# A nanobody against AmmeMemoRadiSam system protein B

A lysine stands among glutamates and aspartates on a helix of AmmeMemoRadiSam system protein B from Nitrososphaerota, a positive charge in acidic surroundings. This protein, possibly just one domain of it, is our target, and the binder is a nanobody.

Target sequence: MIIASSDFTHYEPNEFAHEQDKALIEPILDLDIEQFYKVLHEKNVTACGYGAIASTMVACKKLGATKGELLKYATSGDVMGDTSSVVGYGSIIFT

Starting nanobody: QVQLQESGGGLVQAGGSLRLSCAASGSVTSINTAGWYRQAPGKQREFVAISIREFPNYAGSVKGRFTISRDNAKNTVYLQMNSLEPEDTAVYYCNVLLRGRNYWGQGTQVTVSA

Folding the sequences together gives this model.
């Protein structure tokens, strides 16, 4: 059991961040590294936070984890009201 | 080839309740991630609720009053809206993520009168 916290999309409008982050979160929860990178490439995502997530997924799979469960996801726009440039963030438990 | 159809909108007095439905048809797999957004006249579309697998999250203005849920046997996403206020008046859009792509409905009007 591993708990990982991460930033996702940085400095994008709130709706874009939601669309990008949820599309990337699904393969993370499946521990599907190939699909994760495929979605990253299709969306031209370059945010460095996603690299750390991929390393965590690899490590968790080596430790025997088979899935992730989302514990938290929100953007700064959801919480603070500034929707023009947000940071997505969250935490996932791998089991 | 996925189509989303919202329903359940309408006119309701403040304090009332509505349940919005969003039915997905076409080449639909299981819906694991979905959301509701709304747009009031003259404003940008804003986040209302999202469900990522089993985790729901809500905008602060609706938390405690709105509940998102899903029925995958019917490929339908719901938004239960309680304790409605005039400020909730907007066009409500559902959004569904299928195979890495976001699909949007056409919207359903919700009008809350004082």
């Amino acid at each position: 059991m591993i708990i990982a916290s991460s930033d996702f999309t940085h400095y994008e409008p709130n709706e874009f961040a939601h669309e990008q982050d949820k599309a990337l979160i699904e393969p993370i929860l499946d521990l599907d590294i190939e699909q994760f990178y495929k979605v990253l490439h299709e969306k031209n995502v370059t945010a460095c936070g996603y690299g750390a997530i991929a390393s965590t997924m690899v490590a968790c799979k080596k430790l025997g984890a088979t899935k992730g469960e989302l514990l938290k996801y929100a953007t700064s726009g959801d919480v603070m009201g500034d929707t023009s440039s947000v940071v997505g963030y969250g935490s996932i438990i791998f089991t | 080839q996925v189509q989303l159809q919202e329903s359940g909108g309408g006119l309701v007095q403040a304090g009332g309740s509505l349940r919005l439905s969003c039915a997905a048809s076409g080449s639909v797999t299981s819906i694991n991630t979905a959301g509701w957004y709304r747009q009031a006249p003259g404003k940008q579309r804003e986040f209302v609720a999202i469900s990522i697998r089993e985790f729901p999250n809500y905008a602060g203005s609706v938390k405690g009053r709105f509940t998102i849920s899903r029925d995958n046997a019917k490929n339908t996403v719901y938004l239960q809206m309680n304790s409605l206020e005039p400020e909730d008046t907007a066009v409500y859009y559902c959004n569904v993520l299928l195979r890495g792509r976001n699909y949007w409905g056409q919207g359903t009007q919700v009008t809350v009168s004082a």

All structures and binding effects here are computed estimates that experiments would have to confirm. Numbering is sequential along each chain, with no antibody scheme. Each round edits the parent, the best nanobody so far.

## CDR2 and the target's helix

Round 1 makes I50E, and the result is expected to be a much stronger binder. The starting design has no reliable placement on the target. The binder's new Glu50, in CDR2, forms a salt bridge with target Lys22 and lies against target His18, accepting or sharing a hydrogen bond. Isoleucine can offer neither polar interaction, so the carboxylate probably fixes the nanobody in place. This design becomes the parent.

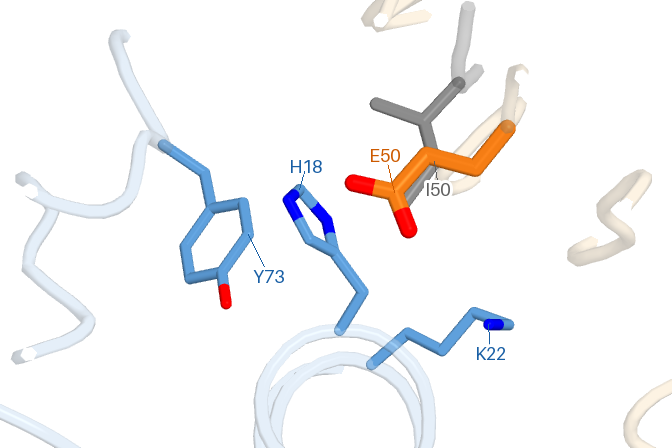
I50E beside target His18, Lys22 and Tyr73, with the old side chain gray, the new one orange and target residues blue. The close-ups each come from a single predicted structure, whose polar contacts are dashed; the text follows the consensus of the predictions, so the two can differ.

Round 2 tries I52Y and yields what is expected to be a much weaker binder. The binder's Ile52 nestles among target Lys22, Ile25, Leu70 and Tyr73. Tyrosine loses the Tyr73 contact, and binder Tyr37 and Arg53 each lose a hydrogen bond to the target backbone. The ring seems too bulky for this largely nonpolar spot, and Ile52 stays.

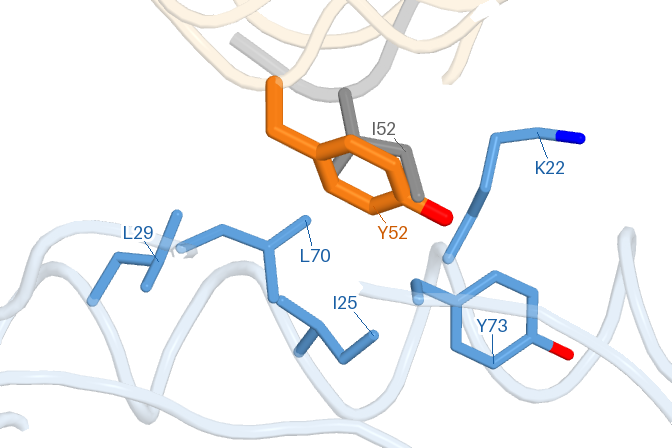
I52Y among target Lys22, Ile25, Leu29, Leu70 and Tyr73.

With N57Y in round 3, we expect a weaker binder. The binder's Asn57 hydrogen-bonds to the backbone of target Tyr73. Tyrosine trades that for contacts with target His18, Tyr73, Ala74 and Asp78, including a hydrogen bond to Asp78, while binder Tyr37 loses its bond to the backbone of target Glu19. The larger residue may nudge the nanobody out of position, and it is dropped.

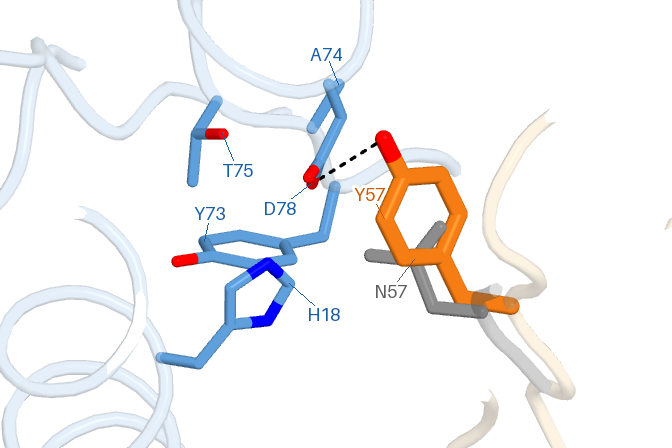
N57Y near target His18, Tyr73, Ala74 and Asp78.

## The CDR loops on the helix and strand

Round 4 combines N57V, L97V, R99Y and G100A, for an expected binding strength about equal to the parent's. Binder Val57 gives up the backbone hydrogen bond. In CDR3, Val97 adds contact with target Lys22, the backbone of Tyr99 bonds to target Gln35, and Ala100 meets target Gln35 and Val39. Meanwhile binder Arg53 loosens its hold on target Glu26. Gains and losses may cancel, and none of the edits is kept.

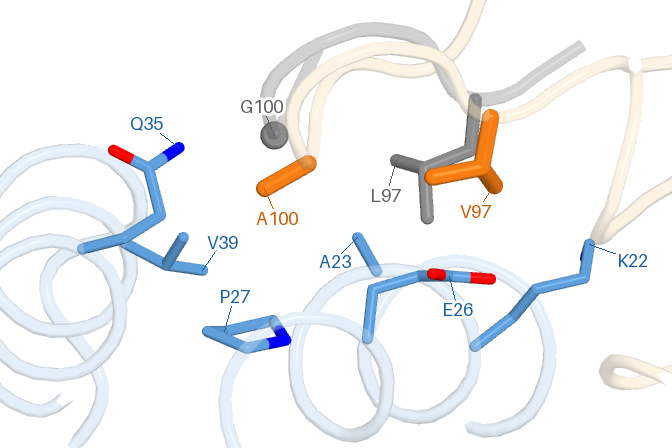
L97V and G100A with target Lys22, Ala23, Glu26, Gln35 and Val39.

F55V, in round 5, is expected to make a weaker binder. The binder's Phe55 spreads across the target strand from Leu70 to Tyr73, whereas valine reaches only Leu70. A broad ring apparently covers this strand better, so the parent stands.

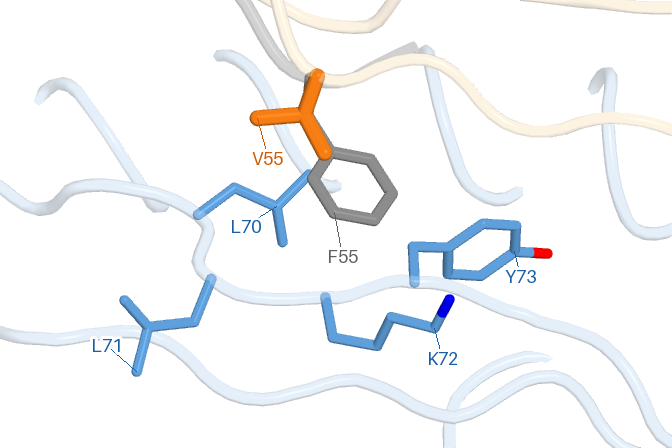
F55V against target Leu70, Leu71, Lys72 and Tyr73.

Round 6 brings L97F, which is also expected to be a weaker binder. Binder Leu97 rests against target Ala23 and Glu26, but phenylalanine keeps only Ala23. Binder Asn95 also loses its hydrogen bond to target Lys22, and binder Asn102 its close fit with target Glu19. The rigid ring likely disturbs how CDR3 sits on the helix, and leucine is retained.

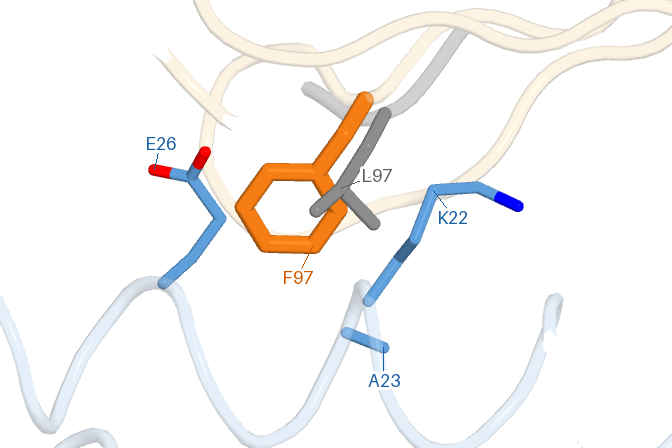
L97F near target Lys22, Ala23 and Glu26.

For A34V in round 7, expected binding is essentially unchanged. The binder's Ala34, in CDR1, only grazes target Lys22, and valine makes no lasting contact. Elsewhere, binder Asn57 moves against target Tyr73 and binder Trp104 loses a hydrogen bond to target Glu19. The edit is not adopted.

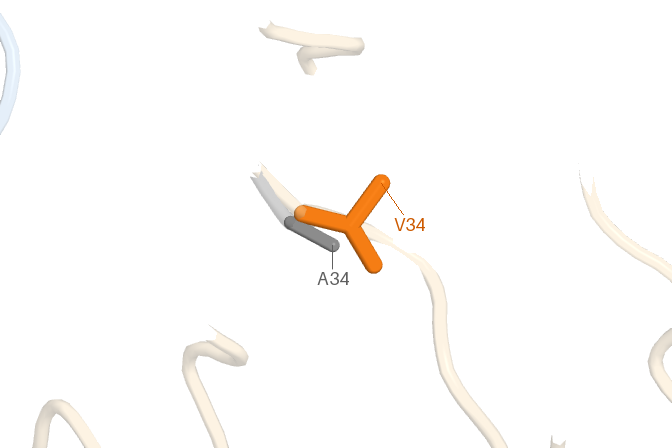
A34V, with no target residue close enough to be drawn.

Round 8 shortens a side chain with E50D, and a much weaker binder is expected. Binder Asp50 still hydrogen-bonds to target His18, but loses the snug fit against it and the salt bridge to target Lys22. The Trp104 hydrogen bond goes too. Since the charge is the same, glutamate's extra methylene probably supplies essential reach. Glu50 remains.

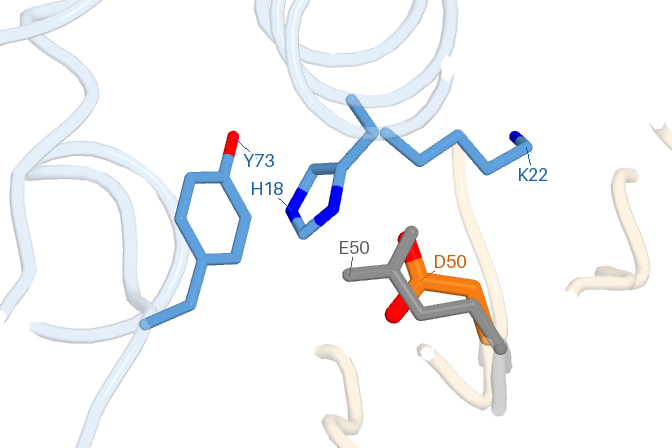
E50D beside target His18, Lys22 and Tyr73.

The F55N variant of round 9 is expected to be a weaker binder. Binder Asn55 hydrogen-bonds to the backbone of target Leu70 and Leu71, but lies closely against Leu70 alone. As with valine, most of the strand is uncovered, and the new bonds apparently cannot compensate. Phe55 stays.

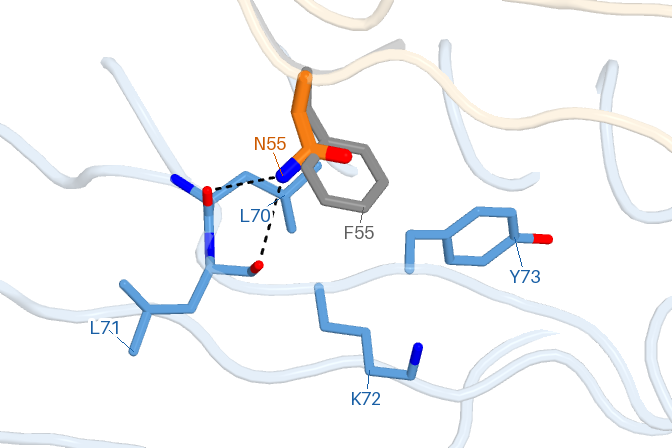
F55N against target Leu70, Leu71, Lys72 and Tyr73.

## Around the target's Glu26 and Asp30

In round 10, G100L gives what is expected to be a much weaker binder. The binder's Gly100 only brushes target Ala23, Gln35, Val39 and Lys43. With leucine there, the nanobody can no longer be placed reliably, so no new contacts are available to explain the result. The edit is discarded.

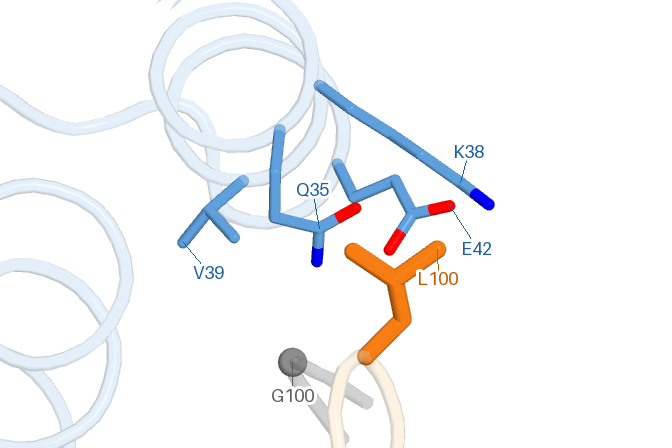
G100L laid onto the parent's pose, near target Gln35, Lys38, Val39 and Glu42.

R53A follows in round 11, and again we expect a much weaker binder. The binder's Arg53 forms salt bridges with target Glu26 and Asp30, hydrogen-bonds to the Glu26 backbone and leans on Leu29. Alanine has neither the charge nor the length for this, and the complex loses its defined arrangement. Arginine is kept.

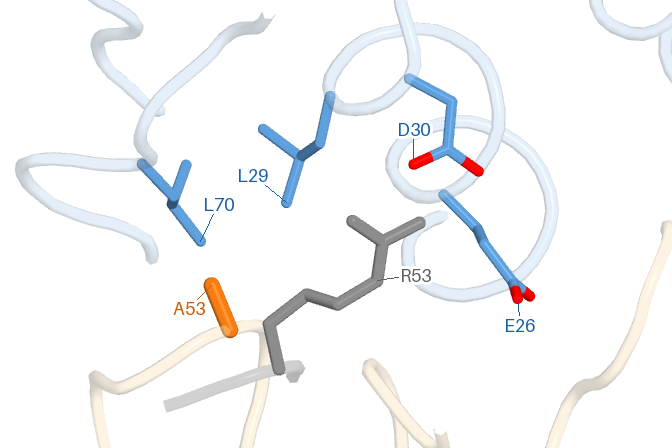
R53A with target Glu26, Leu29, Asp30 and Leu70.

Round 12 tests R53N, expected to be a weaker binder than the parent. Binder Asn53 holds on to target Leu29 but loses the salt bridges and the backbone bond, and binder Phe55 slips off target Tyr73. A short, neutral amide seems a poor substitute opposite two acids, so the parent is unchanged.

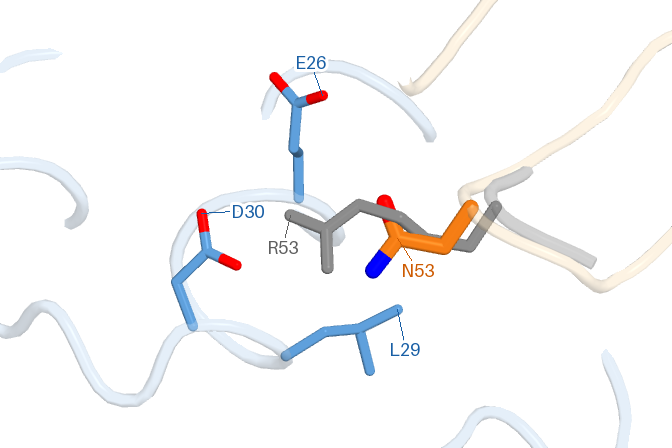
R53N facing target Glu26, Leu29 and Asp30.

With G100Y, round 13 produces a design expected to be a stronger binder. Where glycine made only glancing contact, binder Tyr100 lies across target Glu26, Pro27, Asp30, Gln35 and Val39 and hydrogen-bonds to Asp30. Binder Glu50 settles against target Lys22, although binder Asn95 loses its bond to that lysine. Given leucine's result, bulk alone is not enough; a flat ring with a polar tip probably suits this mixed surface. This is the new parent.

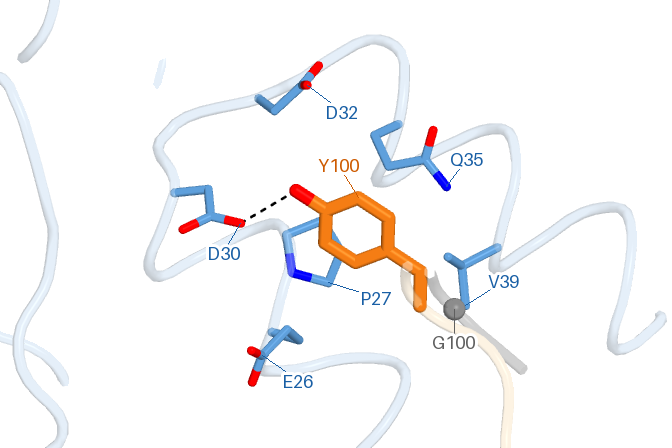
G100Y among target Glu26, Pro27, Asp30, Gln35 and Val39.

Round 14 makes R53S, for which the expectation is a much weaker binder. Binder Ser53 loses both salt bridges and the backbone bond, and scarcely reaches target Leu29. Alanine, asparagine and serine together suggest that this position needs a long, positive side chain. Arg53 stays.

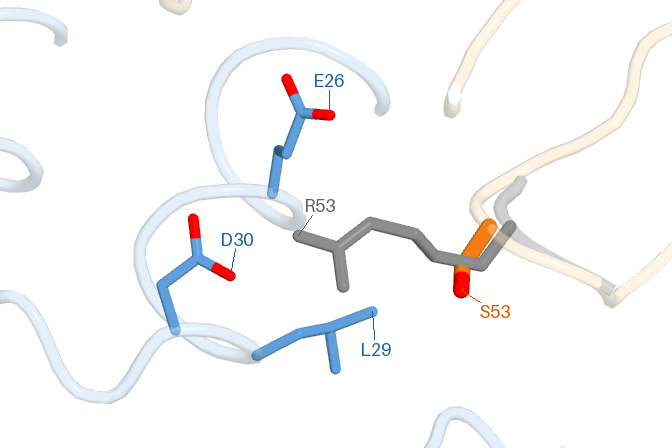
R53S facing target Glu26, Leu29 and Asp30.

Round 15 joins E50I, E54D, F55T and Y100G in a design expected to be a much weaker binder. Binder Ile50 touches target Lys22 without a salt bridge, and Gly100 vacates the patch around target Asp30. Binder Thr55 contacts only target Leu70, with a backbone hydrogen bond, while position 54 stays clear of the target. New contacts with target Ala74 and Asp78 do not rescue the design. The loss cannot be pinned on one edit, and all four are dropped.

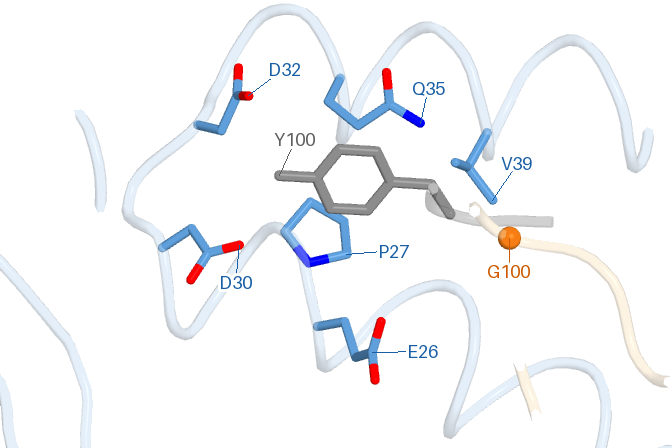
Y100G with target Glu26, Pro27, Asp30, Gln35 and Val39.

## Near the target's Lys22 and the adjoining strand

A34G, in round 16, is expected to give a stronger binder. Like alanine, binder Gly34 only skims target Lys22. The differences lie in CDR3, where binder Leu97 now meets target Lys22 and binder Asn102 hydrogen-bonds to target Lys43. Removing the methyl may let that loop settle, though valine's neutral result argues against a simple size rule. Gly34 is carried forward.

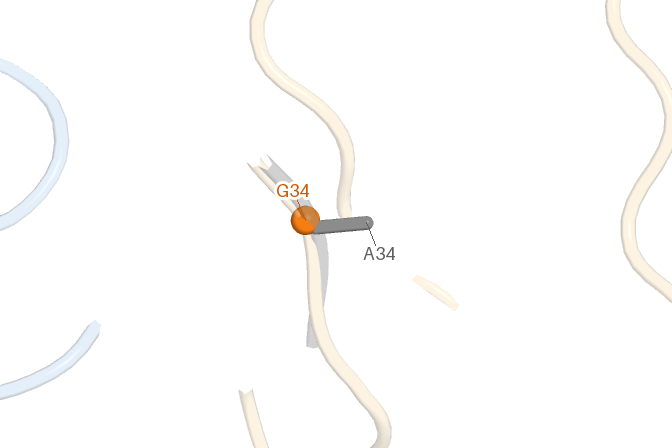
A34G, with no target residue near enough to be drawn.

After N95G in round 17, a much weaker binder is expected. In this parent, binder Asn95 only lightly touches target Glu19 and Lys22. Yet with glycine, binder Arg53 and Leu97 draw back from target Glu26, and binder Tyr100 from target Asp30. Asparagine may support the shape of CDR3, and it is retained.

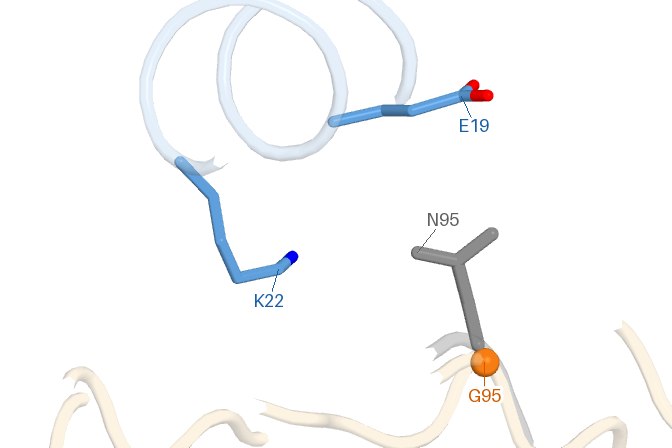
N95G near target Glu19 and Lys22.

Round 18 edits CDR2 with E54R, F55Y, N57T and Y58H, and the combination is expected to be a stronger binder. Binder Tyr55 covers the same strand residues as phenylalanine. Binder Thr57 exchanges the bond to target Tyr73 for contact with target His18, His58 grazes target Asp78, and Arg54 makes no lasting contact. Binder Asn95 regains its hydrogen bond to target Lys22, while Glu50 fits less closely against that lysine. No single edit can be credited, and all four enter the parent.

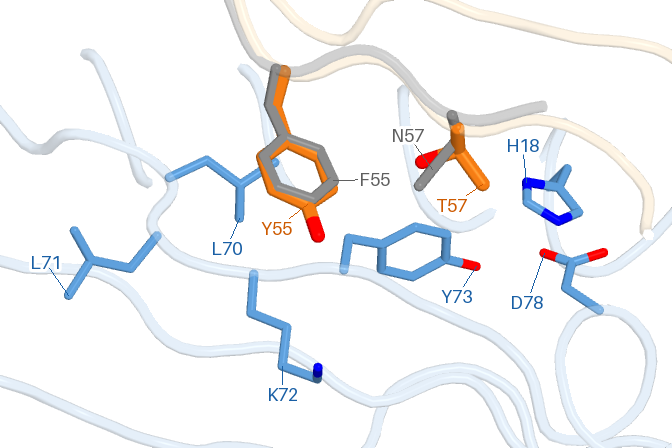
F55Y and N57T with target His18, Leu70, Leu71, Lys72, Tyr73 and Asp78.

Round 19 applies N32R, Y55E, N95K and N102H, and the product is expected to be a much weaker binder. In the parent, binder Asn32 brushes target Glu26, Tyr55 covers the strand, Asn95 bonds to target Lys22, and Asn102 bonds to target Lys43 and the Glu19 backbone. The variant has no dependable position on the target. Losing the ring or placing a lysine opposite Lys22 could each contribute, but neither is isolated. The edits are not kept.

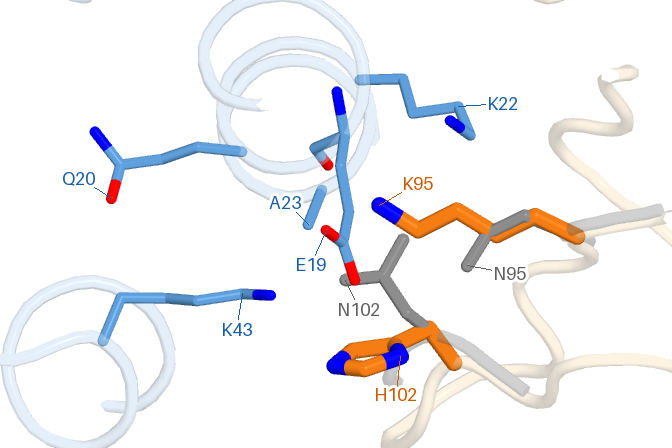
N102H and N95K laid onto the parent's pose, near target Glu19, Lys22, Ala23 and Lys43.

## The whole interface

The best design comes from round 18 and carries A34G, I50E, E54R, F55Y, N57T, Y58H and G100Y. It is expected to be a much stronger binder than the start, and its modelled interface is well defined.

Final nanobody: QVQLQESGGGLVQAGGSLRLSCAASGSVTSINTGGWYRQAPGKQREFVAESIRRYPTHAGSVKGRFTISRDNAKNTVYLQMNSLEPEDTAVYYCNVLLRYRNYWGQGTQVTVSA

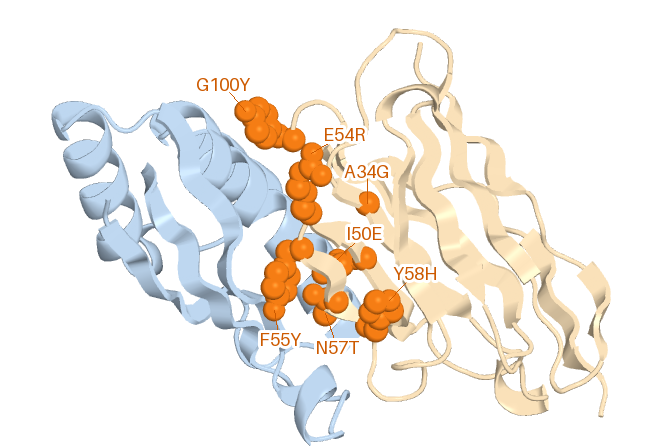
The whole final complex, with the target pale blue, the binder pale orange and side chains that differ from the start as orange spheres.

The predictions favor two charge pairings on the target's helix: a glutamate at binder position 50 for Lys22 and His18, and an arginine at 53 for Glu26 and Asp30. Around these, they favor isoleucine at binder position 52, an aromatic ring at 55 over the target strand, and tyrosine at 100 reaching target Asp30. Binder Gly34, Asn95 and Leu97 appear to help CDR3 sit well, while framework Tyr37, Phe47 and Trp104 meet the helix around target Glu15, His18 and Glu19.

They disfavor shortening either charged anchor, removing the ring at binder position 55, stripping the side chain from 95, and placing leucine at 100 or the tested large rings at 52, 57 or 97.